# Changing a nanobody against a bacterial HEPN domain-containing protein

Target, a bacterial HEPN domain-containing protein: MKSETKIWLDYAEENLKSSKILLDNKLYNPSLQNTQQSVEKALKAIVVEYGINLKRTHDILELKYLLQRKDIIVNISDDECDLLNAIYLPSKYPMLGNHL

Starting nanobody (both chains are numbered sequentially): DVQLVESGGGLVNPGGSLRLSCAASGRTISDLGVGWFRQAPGKEREFVVAIAAFGLTIDAVSLEGRFTISRDNAKNTVYLQINSLRPEDTAVYYCASSGGPYAGLFPPTDNYDYWGQGTLVTVSS

Co-folded model of the target and the binder:
């Protein structure tokens, strides 16, 4: 395993631990943000390990199809990828559905 | 310091289905990446499927989605459901675990620290 890959995995695991701690303390928005970050970094670790050109992206669906082109199938539905992407966007640009 | 025991192998007809079990002890299965590998006679050990944190799974493309991994945390067990069995699926099937929740996303065997003894699946020709 490449050293760069291990760095991405270490960050992904920190986000995973953070997500669990935040959830246990009912801090739901930060917990969701850390969940999305954890998944994104885990997928980027795979991209780096396989020597695929890593672009700056937060798009889980883009990462999924980039890996699929290299015969690496990540079983996240397109709808689940969209859900994870939607978690990223609201955490940066809060949208208050109850305010409508 | 985790031990893995596979079970559920046997003789099946082509087109049949089989569920393999990987019972873990020593650690909680949800804290580990778990993968399934297979080795046909005279061939190298081949990656089949793995499960990681958040239920993320990764498959080998050549298996055409016929292999489904799942995890039962209450039983500390991972399952491999094999559908539409073909004679080329005949192999010894191994479960393996990684030292971390995401390491199982990496198919190379060097990323897996703990291995079961294997269970034989034979698909009649």

Every structure, and every verdict on whether a change helps, hurts or preserves binding, is computed rather than measured.

## F54Q, L56F, I58K

With F54Q, L56F and I58K in CDR2, predicted affinity is far lower than for the starting nanobody, which remains the template. There, F54 lies against target L16, T35 and V39, L56 against target I76, and I58 against target I72 and V74. The mutant cannot be placed reliably, plausibly because glutamine and lysine suit these largely nonpolar surfaces poorly.

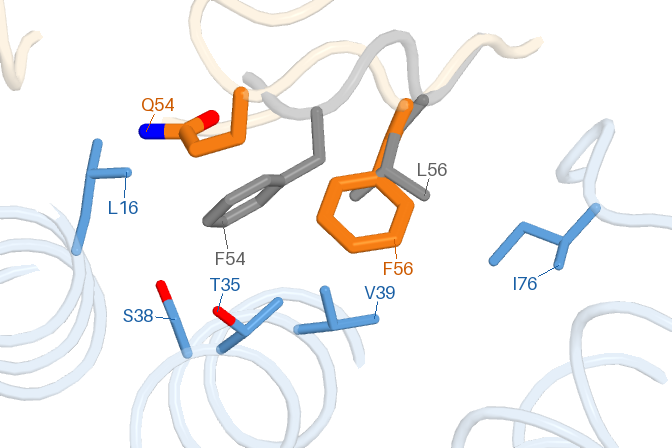
F54Q and L56F laid onto the template's pose near target L16, T35, V39 and I76, with old side chains gray, new ones orange and target residues blue. Only one of the repeated predictions is pictured each time, with dashes for its possible hydrogen bonds; some don't hold up in repeat predictions, and the text doesn't count them.

## L56E, D59E, Y102W

L56E, D59E and Y102W come out far behind in the prediction. In the template, CDR3's Y102 rests on target A12, L16, S38 and A42, while CDR2's D59 hydrogen-bonds to target I73 and N75. No trustworthy complex emerges; a charge replacing L56 beside target I76 is one suspect.

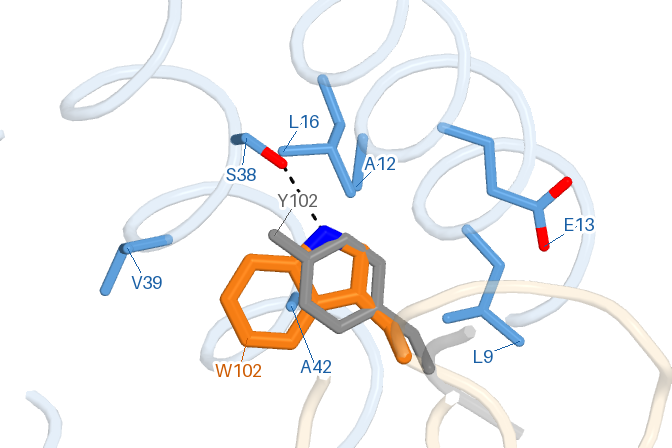
Y102W among target A12, L16, S38, V39 and A42.

## A53G, Y102W, G104A

Combining A53G, Y102W and G104A increases predicted affinity, and this mutant becomes the template. W102 keeps the tyrosine's contacts, including the hydrogen bond to target S38, and also reaches target V39. The larger ring probably fills the space between the helices better, so it is unlikely to explain the previous loss alone. Binder F54 gains target S19 and S38. Binder positions 53 and 104 make little contact before or after, though glycine and alanine could alter loop shape.

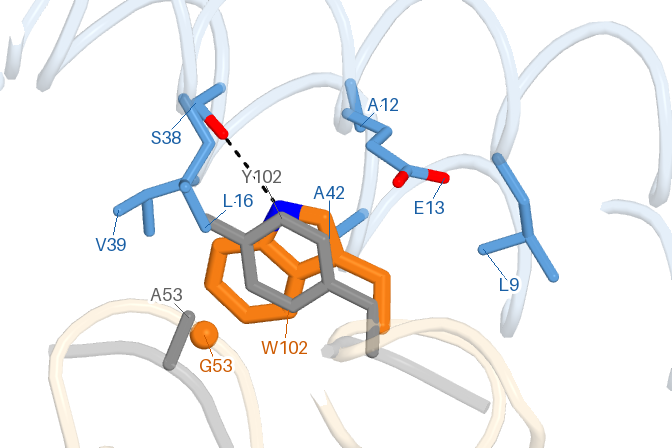
Y102W and A53G with target L16, S38, V39 and A42.

## A103G, F106L, P107N

A103G, F106L and P107N in CDR3 leave predicted affinity about the same, and the template stays. L106 retains target M1, T5, I46 and E49 but gives up L9 and A45, suggesting that a smaller hydrophobe suffices here. Binder positions 103 and 107 remain peripheral.

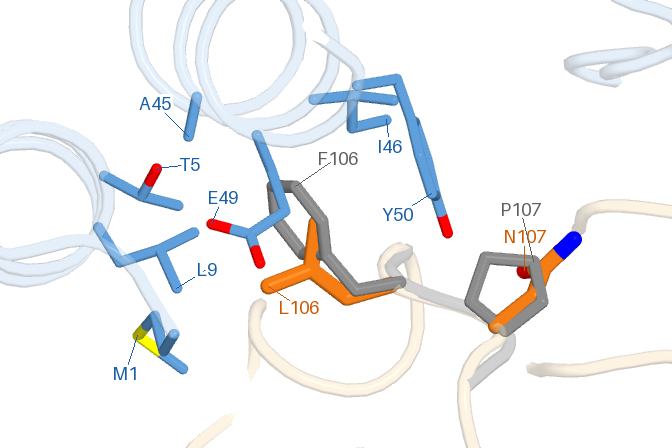
F106L and P107N near target M1, T5, I46, E49 and Y50.

## F54Y, P101L, P107I

The mutant carrying F54Y, P101L and P107I comes out level in the prediction and is not kept. Y54 preserves most of the ring's packing and hydrogen-bonds to target S19. L101 still meets target L16, and I107 reaches target I72, but the new contacts bring no net benefit.

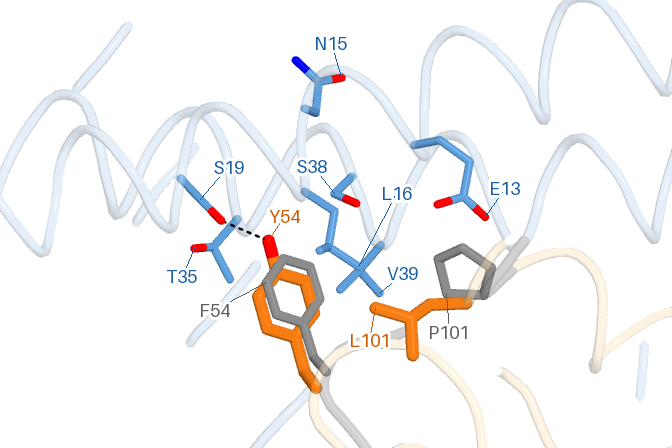
F54Y and P101L beside target E13, L16, S19, T35 and V39.

## F54V, A103Y, L105I

After F54V, A103Y and L105I, the modelled interface deteriorates sharply. V54 holds only target L16, abandoning S19, T35, S38 and V39; valine is probably too short to replace the ring. I105 keeps the leucine's contacts, and Y103's new hydrogen bonds to target K6 and D10 do not rescue the mutant.

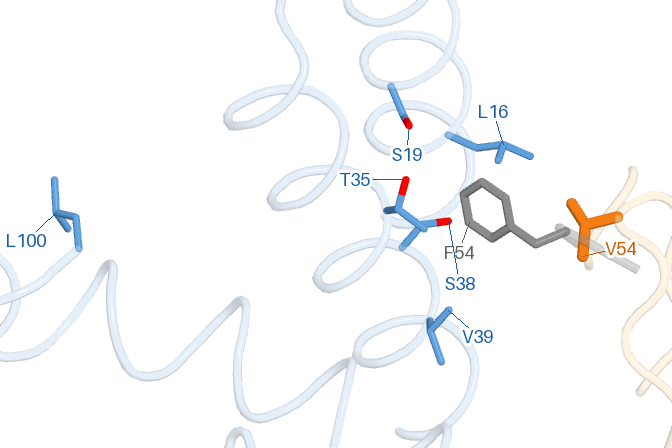
F54V facing target L16, S19, T35, S38 and V39.

## L105G, F106I, P108R

Together, L105G, F106I and P108R are expected to enhance affinity, and all three enter the template. Where proline only grazed target Y50, R108 forms a salt bridge with target E49. Packing actually shrinks: G105 largely releases target A42 and I46, and I106 keeps just T5, I46 and E49. Framework residues V61 and S62 gain hydrogen bonds to target D71, so the benefit may come from a slight reseating as well as the charge pair.

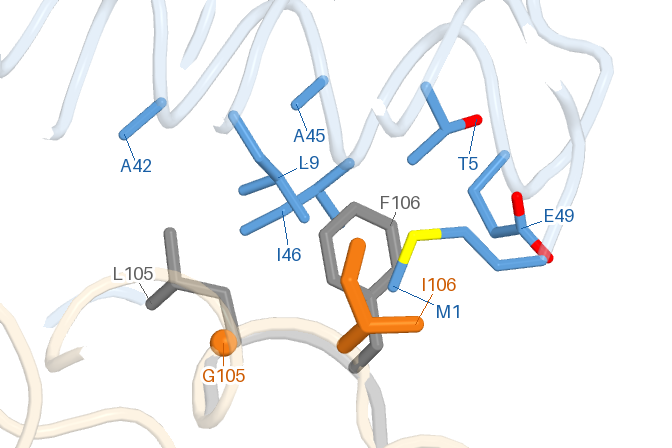
F106I and L105G with target T5, A42, I46 and E49.

## F54Q, I58M, W102M

Predicted affinity is much lower with F54Q, I58M and W102M. I58 makes only glancing contact in the template, but F54 and W102 both cover target L16, S38 and V39. Removing both rings probably strips out the hydrophobic core, and the mutant finds no convincing binding position.

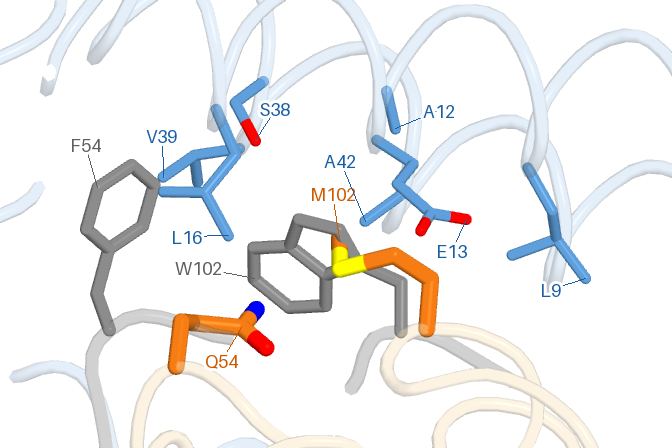
W102M and F54Q near target A12, L16, S38, V39 and A42.

## S98T, R108P, N111S

S98T, R108P and N111S in CDR3 put the mutant far behind in the prediction. Restoring proline removes the salt bridge to target E49, S111 loosens its hold on target M1, and some framework bonds to target D71 disappear. Binder position 98 stays off the interface. The lost charge pair is a plausible contributor, but is not isolated.

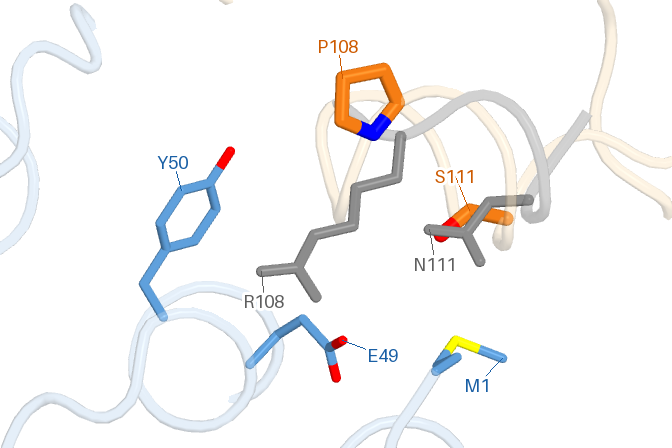
R108P and N111S with target M1, E49 and Y50.

## G53Q, T57I, N111M

G53Q, T57I and N111M are expected to reduce affinity greatly. In CDR2, I57 keeps the backbone pairing with target N75 but lacks threonine's hydrogen-bonding hydroxyl. Q53 now presses on target L16, perhaps crowding its neighbor F54, which loses target S19 and S38. M111 meets target M1 as the asparagine did.

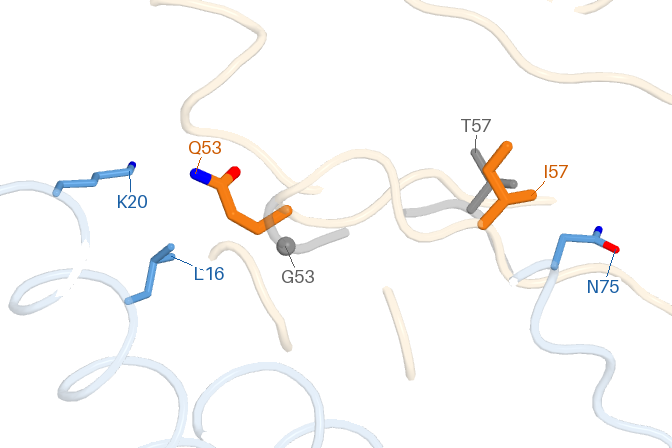
T57I and G53Q beside target L16, K20 and N75.

## L56Q, T57E, P107S

With L56Q, T57E and P107S, predicted affinity decreases steeply. The template uses these residues to cover target I76, hydrogen-bond to N75 and rest against Y50, respectively. The mutant's placement is too uncertain to read, but it may suffer from losing both the leucine's packing and the threonine's hydroxyl.

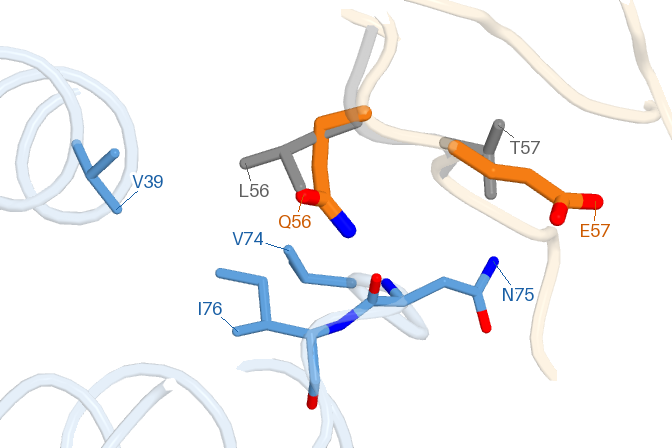
T57E and L56Q laid onto the template's pose near target V74, N75 and I76.

## S30A, F54E, G100Y

S30A, F54E and G100Y come out behind in the prediction. E54 retains most of phenylalanine's neighbors, but a carboxylate against target L16 and V39 is probably costly to desolvate. Y100 adds packing on target E13 without making up the difference, and CDR1's position 30 stays clear of the target.

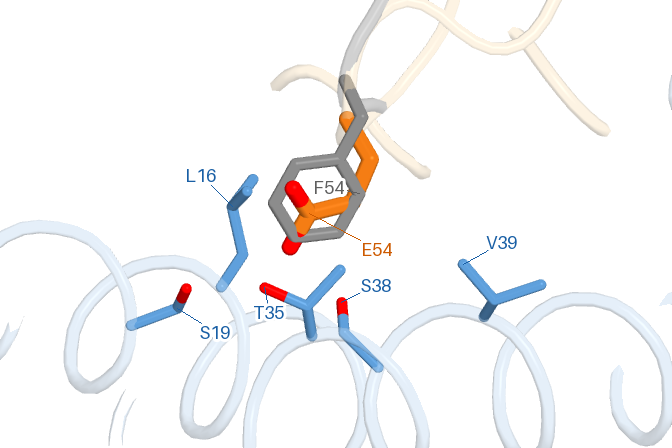
F54E against target L16, S19, T35, S38 and V39.

## S30L, L56F, T57I

Predicted affinity is lower for S30L, L56F and T57I. F56 extends from target I76 to V39, while L30 makes no lasting contact. I57 again forfeits the side-chain hydrogen bond to target N75, and some framework bonds to target D71 go too. The recurring loss suggests that threonine's hydroxyl matters.

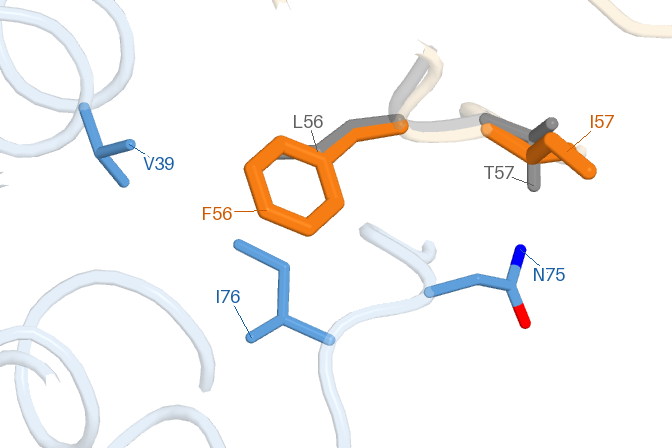
T57I and L56F with target V39, N75 and I76.

## G100S, P107H, R108S

G100S, P107H and R108S leave predicted affinity essentially unchanged, so the template stands. The salt bridge to target E49 disappears, as do some framework bonds to target D71. However, S100 hydrogen-bonds to target E13, and H107 adds a backbone hydrogen bond to target Y50 and packing on I72. These gains may compensate, making the arginine replaceable.

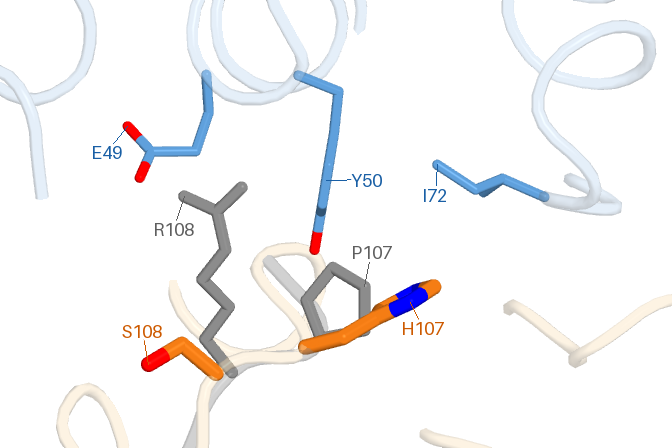
P107H and R108S near target E49, Y50 and I72.

## D59W, A103L, D110G

The modelled interface deteriorates badly with D59W, A103L and D110G. W59 keeps the backbone pairing with target I73 but loses aspartate's hydrogen bond to N75. Binder T57 also loses a bond to N75, and the framework loosens at target D71, suggesting a disturbance along the strand. Binder positions 103 and 110 have little contact either way.

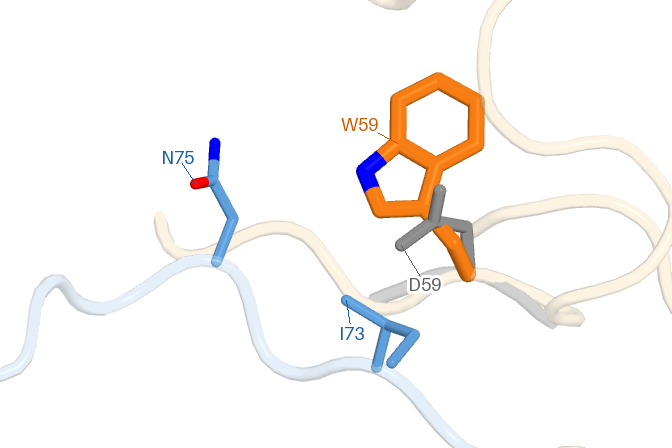
D59W beside target I73 and N75.

## D59K, A103V, D110N

D59K, A103V and D110N are expected to reduce affinity. K59 leans on target I73, but the same bonds to target N75 and D71 vanish as with tryptophan. V103 and N110 offer almost no contact. Aspartate's short, hydrogen-bond-accepting side chain seems the better fit beside this strand.

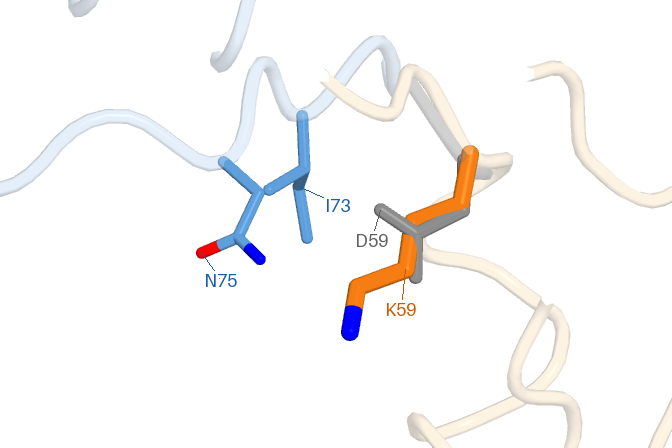
D59K beside target I73 and N75.

## T57S, G100E, I106K

For T57S, G100E and I106K, predicted affinity is far lower. No dependable pose results, so any explanation rests on the template. Lysine would replace a hydrophobe lying on target T5 and I46, albeit near E49, and E100 could repel target E13. S57 keeps a hydroxyl for target N75 but lacks threonine's methyl group.

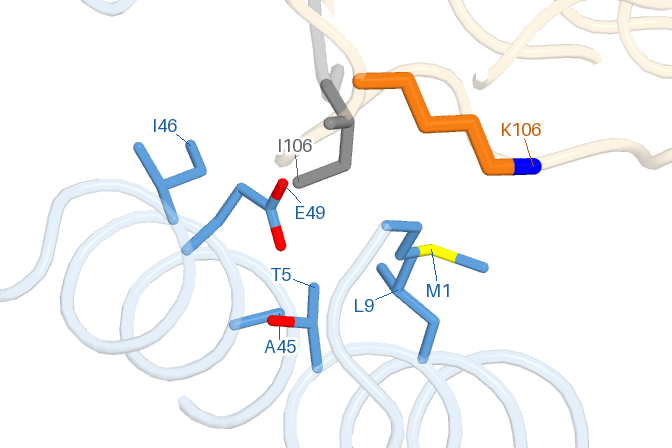
I106K among target T5, L9, A45, I46 and E49.

## V34T, D110E, N111S

With V34T, D110E and N111S, the modelled interface improves, giving a new template. The contacts do not explain why. T34 in CDR1 stays off the target, S111 only brushes target M1, and E110 approaches the like-charged target E49. The one visible gain is binder P107 settling against target I72.

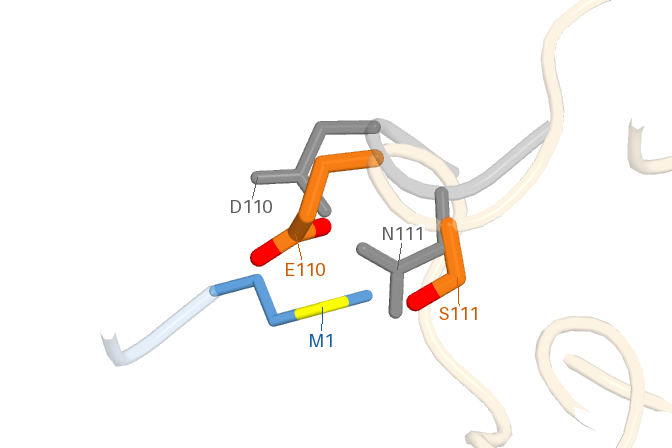
D110E and N111S near target M1.

## The final design

This last template is the best overall, far ahead of the start in the prediction and with a confidently modelled interface. It carries V34T, A53G, Y102W, G104A, L105G, F106I, P108R, D110E and N111S.

Final nanobody: DVQLVESGGGLVNPGGSLRLSCAASGRTISDLGTGWFRQAPGKEREFVVAIAGFGLTIDAVSLEGRFTISRDNAKNTVYLQINSLRPEDTAVYYCASSGGPWAAGIPRTESYDYWGQGTLVTVSS

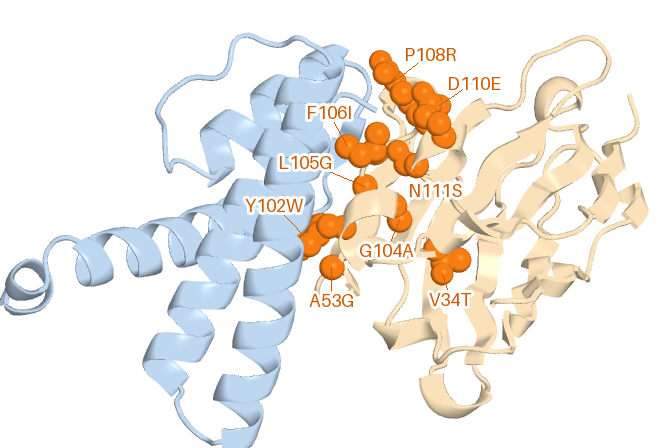
The final complex, with the target pale blue, the binder pale orange and side chains that differ from the start as orange spheres.

## What this target wants

The predictions favor aromatic rings at binder positions 54 and 102, covering the helical surface around target L16, S38 and V39. Phenylalanine or tyrosine serves at 54, and tryptophan at 102 accompanies a gain. Along the target's D71–I76 stretch, they favor backbone pairing, with binder T57 and D59 beside N75, hydrophobic L56 and I58, and framework V61 and S62 at D71. In CDR3, they favor a hydrophobe at 106 against target I46, and either R108 paired with target E49 or compensating contacts nearby.

Avoid small or polar nonaromatic replacements for the two rings, and charge at binder positions 56, 58 or 106. Every mutant altering binder positions 56 through 59 comes out behind in the prediction. Because changes always come in threes, these preferences are inferences rather than isolated effects.